# Swapping side chains on a minibinder for an iridovirus phosphatase

Let's begin on the surface our binder covers. On putative tyrosine phosphatase 123R, from Iridoviridae, helices and neighboring loops form a largely hydrophobic patch with charged residues around its rim. Over it lies a helical minibinder of 71 residues.

Here is the target: MEPTKIVENLYLGNIQNGIRHSNYGFDKIINLTRFNNQYGIPTVWINIDDSESSDLYSHLQKVTTLIHDSIENGNKVLVHCQAGISRSATVVIAYIMRSKRYSLQDAFNFVKKKRSIIFPNAGFIKQLAQFERWLNSTNSYF

And here is the starting binder: MKLSPSVKEMLAIYSKFMPGLLADVEKAVKEPDDEGFIKAYEAILGKFGVKDKKAQRAMAKKFLKHIKKNQ

Computed backbone of the complex, before any changes:
Amino acid sequence: MEPTKIVENLYLGNIQNGIRHSNYGFDKIINLTRFNNQYGIPTVWINIDDSESSDLYSHLQKVTTLIHDSIENGNKVLVHCQAGISRSATVVIAYIMRSKRYSLQDAFNFVKKKRSIIFPNAGFIKQLAQFERWLNSTNSYF
Amino acid sequence: MKLSPSVKEMLAIYSKFMPGLLADVEKAVKEPDDEGFIKAYEAILGKFGVKDKKAQRAMAKKFLKHIKKNQ
């Protein structure tokens, strides 16, 4: 499956899109798999399981800031996990909430329209609701 | 099998933008065995846009494991 363009310079995909990153001209990768693949380009590895009990929330502020800064610098960014369904979708939804000032519902719908297969696990959805509250209470939007 | 309060809460949040998800999962946990639940959850995933059969089955097995851990 091809990586999905979410907004200019931001892509959501699977592990094969990471392995074949040069085919798409990606400049930076955010890898949310259990595998620290050596892609030969700047890569941030977040070693996390796709589990309802996994803590992705503690990474969301830093990783959305990293995506924002990378895109502002003209970098084409891939955010991927194994299938591009849950872990990476969660990070991209968080970024859309923060960058577009969307509610969780609107950010989820925006991403799901572009990549209909996304289905973050229910634990990650609860963590995105927590991230929404953090954004609202601190006004930490881009 | 039963859904723990924490799993119900997670699904309730999700159901705000995936209408009927919690209700569908509550029905699925009433299946008599693991394979019955897996098939019911695969159908739920298909309803909500996950078309790949391998992905459906892997996700259903993983969610079943999580439900059993939290009973």
């Amino acid at each position: 499956m091809e990586p999905t363009k979410i907004v200019e310079n931001l892509y959501l995909g699977n592990i094969q899109n990471g392995i074949r990153h040069s085919n798409y001209g990606f400049d930076k990768i955010i890898n949310l798999t259990r595998f620290n693949n050596q892609y030969g380009i700047p890569t941030v590895w977040i070693n996390i399981d796709d589990s309802e009990s996994s803590d992705l929330y503690s990474h969301l502020q830093k990783v959305t800031t990293l995506i924002h800064d990378s895109i502002e610098n003209g970098n084409k960014v891939l955010v991927h996990c194994q299938a591009g369904i849950s872990r990476s979708a969660t990070v991209v939804i968080a970024y859309i909430m923060r960058s577009k000032r969307y509610s969780l519902q609107d950010a989820f719908n925006f991403v799901k329209k572009k990549r209909s297969i996304i289905f973050p696990n229910a634990g990650f959805i609860k963590q995105l609701a927590q991230f929404e509250r953090w954004l609202n209470s601190t006004n930490s939007y881009f | 099998m039963k859904l723990s309060p924490s799993v119900k809460e997670m699904l309730a949040i999700y159901s705000k933008f995936m209408p009927g998800l919690l209700a569908d999962v509550e029905k699925a946990v009433k299946e008599p065995d693991d394979e019955g639940f897996i098939k019911a959850y695969e159908a739920i995933l298909g309803k909500f846009g996950v078309k790949d059969k391998k992905a459906q089955r892997a996700m259903a097995k993983k969610f079943l494991k999580h439900i059993k851990k939290n009973q």

Every structure and every change in binding we discuss is computed rather than measured.

The binder's first helix lies across target residues F108, A122, I125 and K126. Side chains from several parts of the binder gather around the target's F119, and the fourth helix reaches the target's I85 and E52. Each step makes one swap in the best design so far, which we call the reference.

## G to Y at position 49

Once G to Y at position 49 is introduced, the binder is predicted to bind far more weakly. This loop glycine only grazes target residues K112, S116 and I117, and the tyrosine variant cannot be placed reliably. Perhaps the turn needs glycine's flexibility or small size.

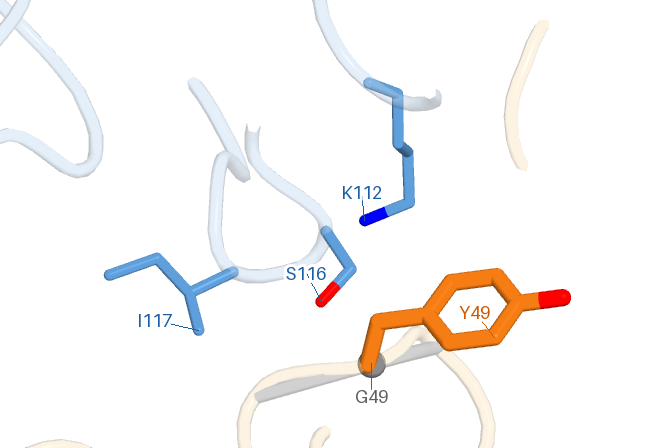
G to Y at position 49, overlaid on the earlier pose, with the old residue gray, the new one orange, and target K112, S116 and I117 blue. These views use one predicted model apiece and draw its polar contacts as dashes; the text follows the consensus of the predictions, so the two can differ.

## F to N at position 17

For the variant with F to N at position 17, the predicted strength of binding shrinks sharply. From the first helix, phenylalanine rests against target residues L104, Q105, F108 and I125. Asparagine loses L104 and I125, which suggests that a short polar group covers this greasy patch poorly.

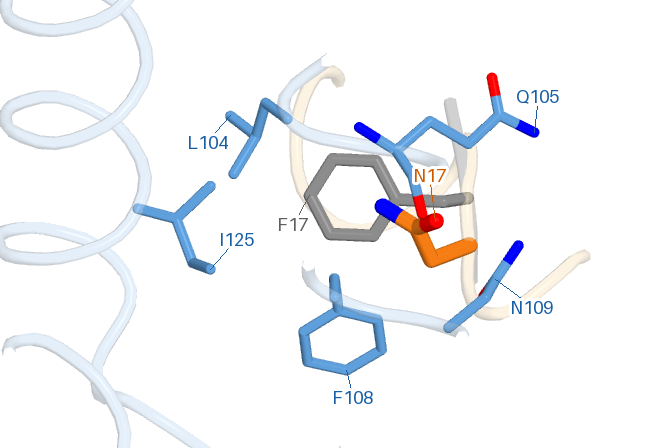
F to N at position 17, with target L104, Q105, F108 and I125.

## L to K at position 11

In terms of modelled binding, L to K at position 11 makes the binder far inferior to the reference. Either residue merely brushes the target's A122, yet neighbors on the first helix lose contacts, including the salt bridge from binder E9 to target K126. Leucine may help hold that helix in place.

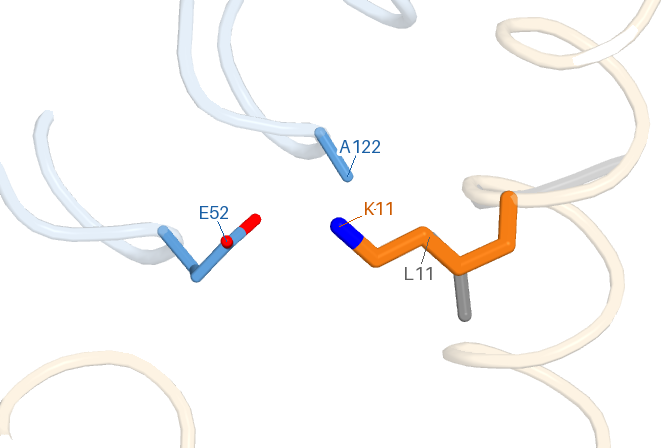
L to K at position 11, with target E52 and A122.

## Y to M at position 14

With Y to M at position 14, we get a weaker predicted binder. The tyrosine, on the first helix, touches target residues F108, F119, P120, A122 and I125, and hydrogen bonds to the P120 backbone. Methionine gives up F108 and P120, while binder E9 and I13 lose target K126. It may fit in a way that unsettles the helix.

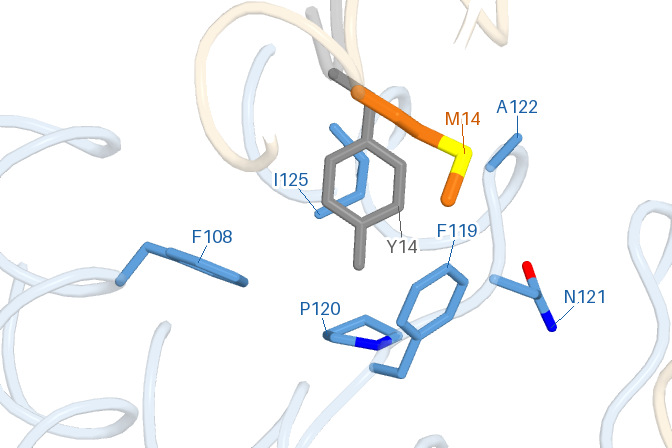
Y to M at position 14, with target F108, F119, P120, A122 and I125.

## A to W at position 55

For A to W at position 55, computed binding drops steeply. Alanine, on the fourth helix, scarcely reaches the target's I85. Tryptophan meets target M1 and I117, but binder M10 loses target G123 and K126, and binder Y14 loses target F108. The large ring seems to shift the whole binder.

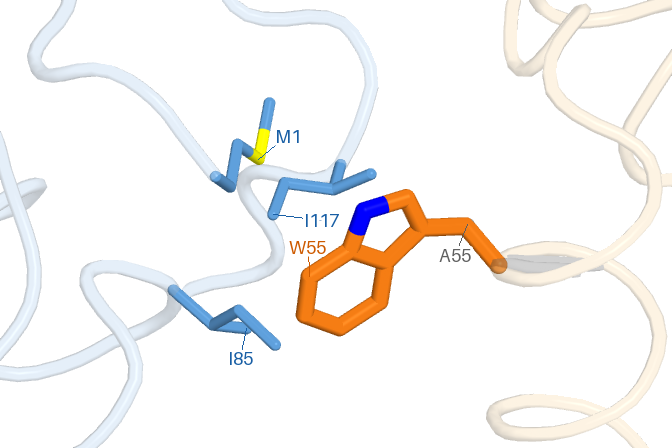
A to W at position 55, overlaid on the new pose, with target M1, I85 and I117.

## V to W at position 50

V to W at position 50 puts the binder far below the reference in predicted binding. This loop valine leans on the target's F119. Tryptophan keeps that contact, adds target K112 and I117, and hydrogen bonds to the backbone of S116 and I118. But binder M10 and Y14 suffer the same losses as in the previous step, so local gains apparently come at the first helix's expense.

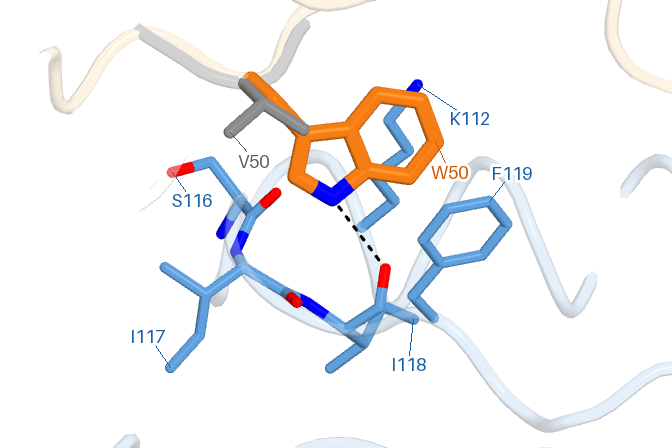
V to W at position 50, overlaid on the new pose, with target K112, S116, I117, I118 and F119.

## V to E at position 50

Once we have V to E at position 50, the binder is expected to bind much more weakly. No dependable pose emerges, so we can only infer that a charge is unwelcome where valine meets the ring of the target's F119.

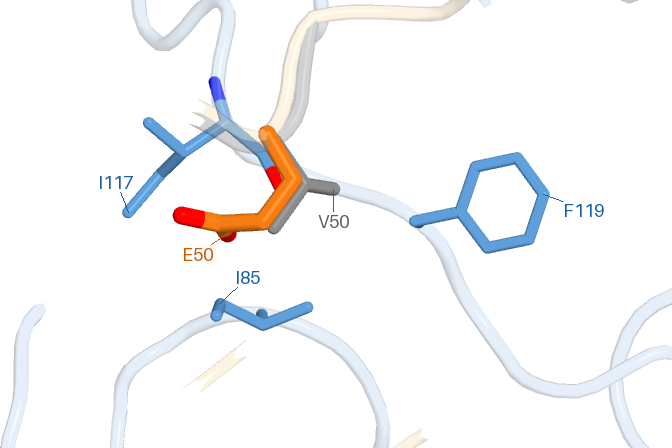
V to E at position 50, overlaid on the earlier pose, with target I85, I117 and F119.

## Y to I at position 14

For Y to I at position 14, the modelled strength of binding shrinks. Of tyrosine's partners on the target, isoleucine keeps only F119 and A122, and binder E9 again loses its salt bridge to target K126. A branched side chain may sit awkwardly here.

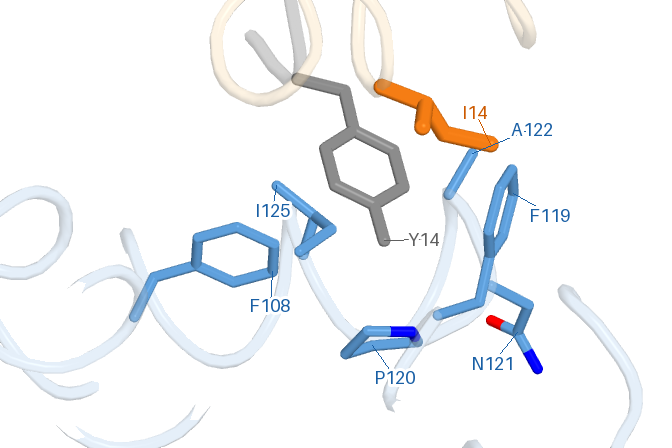
Y to I at position 14, with target F108, F119, P120, A122 and I125.

## F to L at position 17

In predicted binding, F to L at position 17 makes the binder superior to the reference, and we carry it forward. Leucine touches the same target residues as phenylalanine: L104, Q105, F108 and I125. The contacts alone don't explain the gain, though a smaller hydrophobic group may settle in more comfortably.

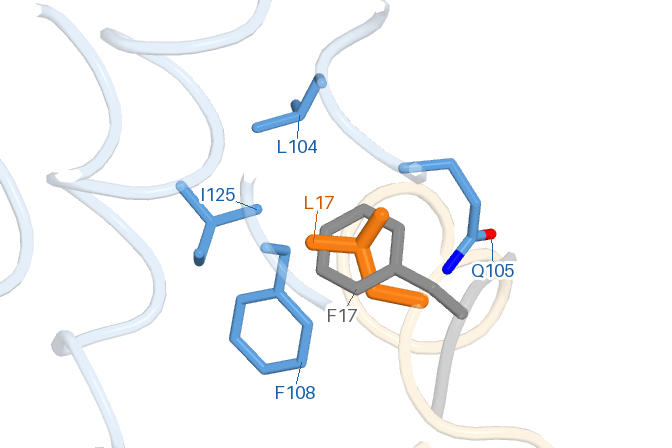
F to L at position 17, with target L104, Q105, F108 and I125.

## H to R at position 66

Introduce H to R at position 66, and the computed result is a much weaker binder. Histidine, on the fourth helix, rests against the target's E52, and arginine turns that contact into a salt bridge. Despite this and other gains, binder M10 loses target G123 and K126, and binder Y14 loses target F108. The charge pair may pull the binder out of position.

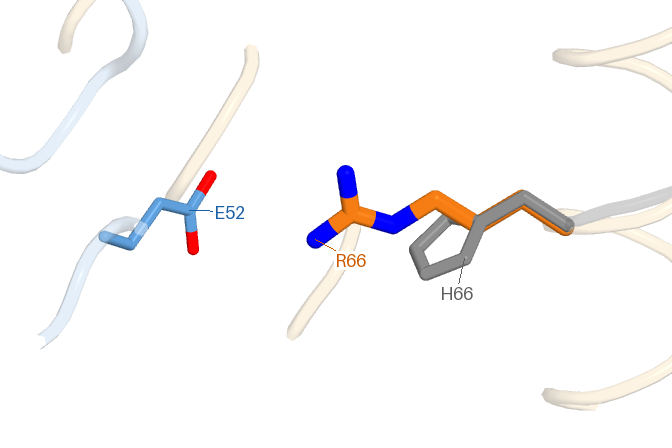
H to R at position 66, overlaid on the new pose, with target E52.

## F to H at position 63

For F to H at position 63, predicted binding falls a long way. Phenylalanine lies against the target's E52, while histidine finds no lasting partner. Contacts rearrange elsewhere, with binder E9 and M10 both losing target K126. The more hydrophobic ring may help brace the fourth helix against the rest of the binder.

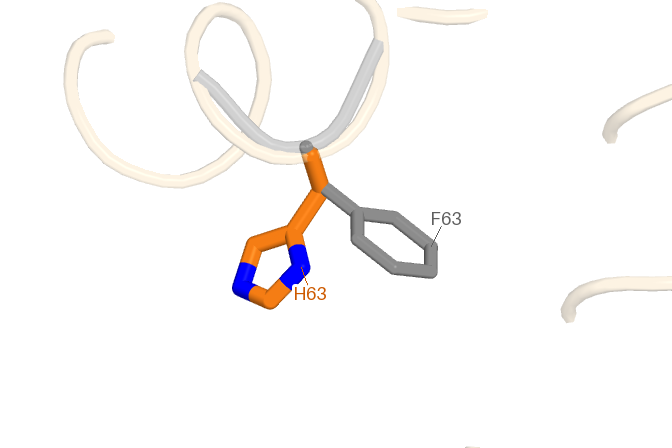
F to H at position 63, overlaid on the new pose, with no target residue near enough to draw.

## K to R at position 62

K to R at position 62 lifts the binder above the reference in modelled binding, so it joins L17 in the new reference. Lysine, on the fourth helix, hydrogen bonds to the backbone of the target's D50. Arginine keeps that bond and adds packing and a salt bridge with the same aspartate. Its broad, charged tip probably reaches the carboxylate more easily.

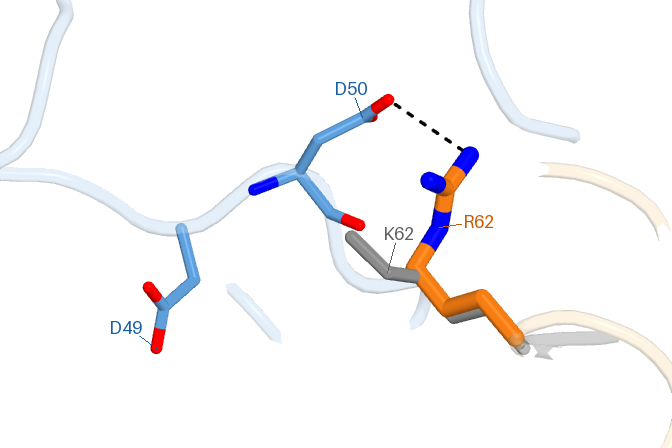
K to R at position 62, with target D49 and D50.

## M to I at position 10

Once M to I at position 10 is introduced, the binder is predicted to be weaker. From the first helix, methionine spans target residues E52, A122, G123 and K126. Isoleucine retains only A122 and K126, and binder E9 and I13 lose their hold on that lysine. Length and flexibility seem to matter here.

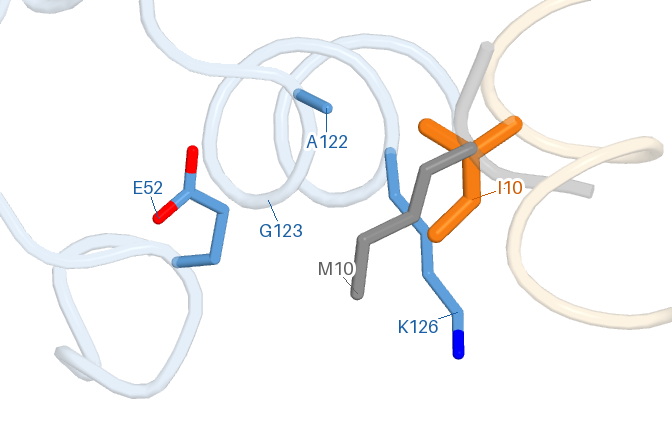
M to I at position 10, with target E52, A122, G123 and K126.

## M to W at position 59

For M to W at position 59, the expected strength of binding shrinks greatly. Both residues reach from the fourth helix to the target's I85 and F119. But the first helix's contacts change: binder M10 loses target G123, and binder Y14 loses target F108 and its hydrogen bond to P120. Extra bulk again appears to alter how the binder sits.

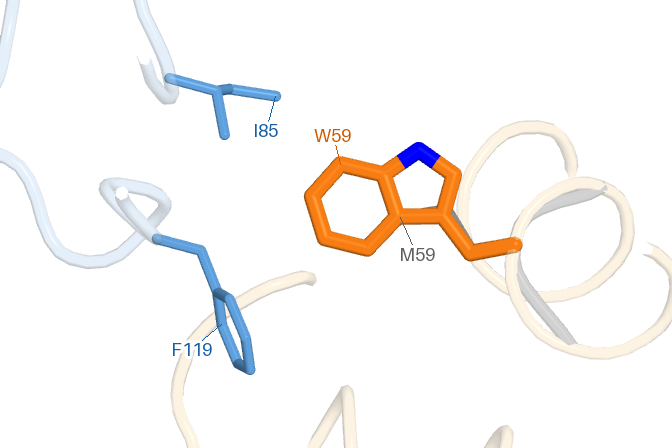
M to W at position 59, overlaid on the new pose, with target I85 and F119.

## Y to S at position 14

In terms of computed binding, Y to S at position 14 makes the binder superior to the reference, and we keep it. Serine touches only the target's I125, while binder V50 gains target I85. Notice that binder E9 keeps its salt bridge, which it loses with methionine or isoleucine here. The contacts don't fully explain this result, but a small residue may let the surrounding interface settle.

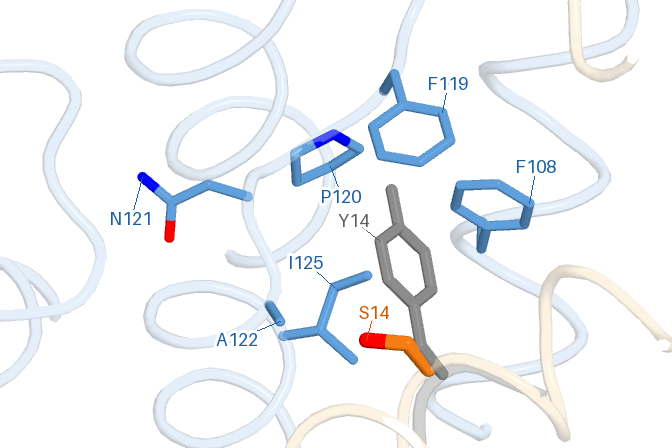
Y to S at position 14, with target F108, F119, P120, A122 and I125.

## L to K at position 17

With L to K at position 17, the binder becomes far weaker in the prediction. Leucine covers target L104, Q105, F108 and I125, whereas the lysine variant has no trustworthy placement. As with asparagine, the likely trouble is a polar group on a mostly hydrophobic patch.

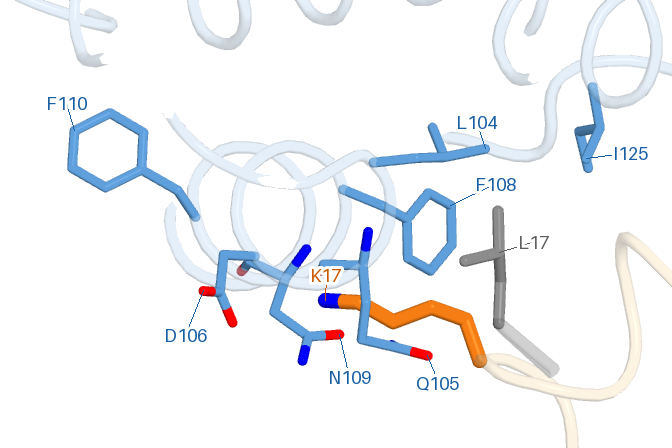
L to K at position 17, overlaid on the earlier pose, with target L104, Q105, F108 and I125.

## A to D at position 55

For A to D at position 55, the predicted strength of binding persists at about the same level, and the reference keeps alanine. Aspartate makes fuller contact with the target's I85, to no clear benefit. This position seems to tolerate a small charged group better than tryptophan's bulk.

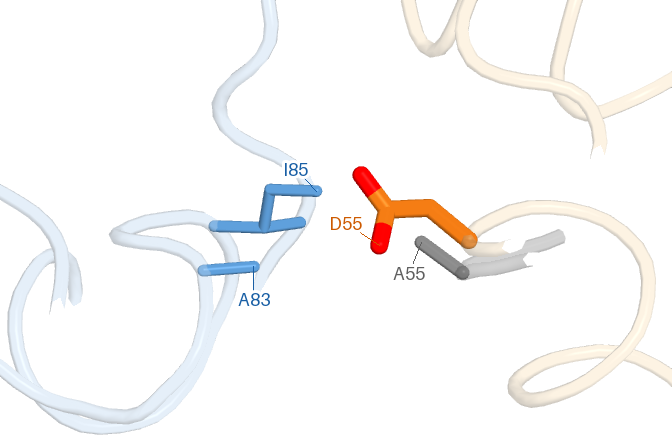
A to D at position 55, with target A83 and I85.

## The swaps together

The best design combines F to L at position 17, K to R at position 62 and Y to S at position 14. Its predicted binding is far better than the starting binder's, and its interface is modelled with confidence.

Here is its sequence: MKLSPSVKEMLAISSKLMPGLLADVEKAVKEPDDEGFIKAYEAILGKFGVKDKKAQRAMAKRFLKHIKKNQ

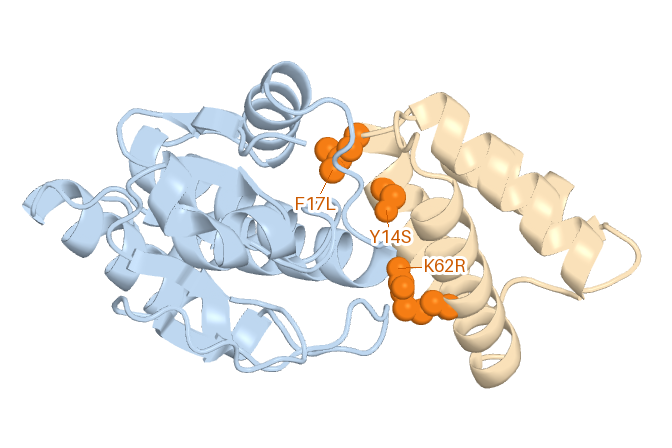
The whole final complex, with the target pale blue, the binder pale orange and the changed side chains as orange spheres.

## What this target wants

So what do the predictions favor? On the binder's first helix, they favor leucine at 17 against target L104, F108 and I125, flexible methionine at 10, and leucine at 11 in support. Serine does best of the residues tried at 14, and every improvement preserves the salt bridge from binder E9 to target K126.

Around the target's F119, they favor a hydrophobic collar of binder M18, L21, L45, F48, V50 and M59, with glycine kept at 49. At the acidic rim, they favor arginine at 62 facing target D50, and binder F63 and H66 against target E52.

They disfavor asparagine or lysine at 17, lysine at 11, glutamate at 50, midsized hydrophobic residues at 14, and added aromatic bulk at 49, 50, 55 or 59. Even a new salt bridge, as with arginine at 66, can accompany weaker predicted binding, so whenever a swap gains a contact, check what the first helix gives up.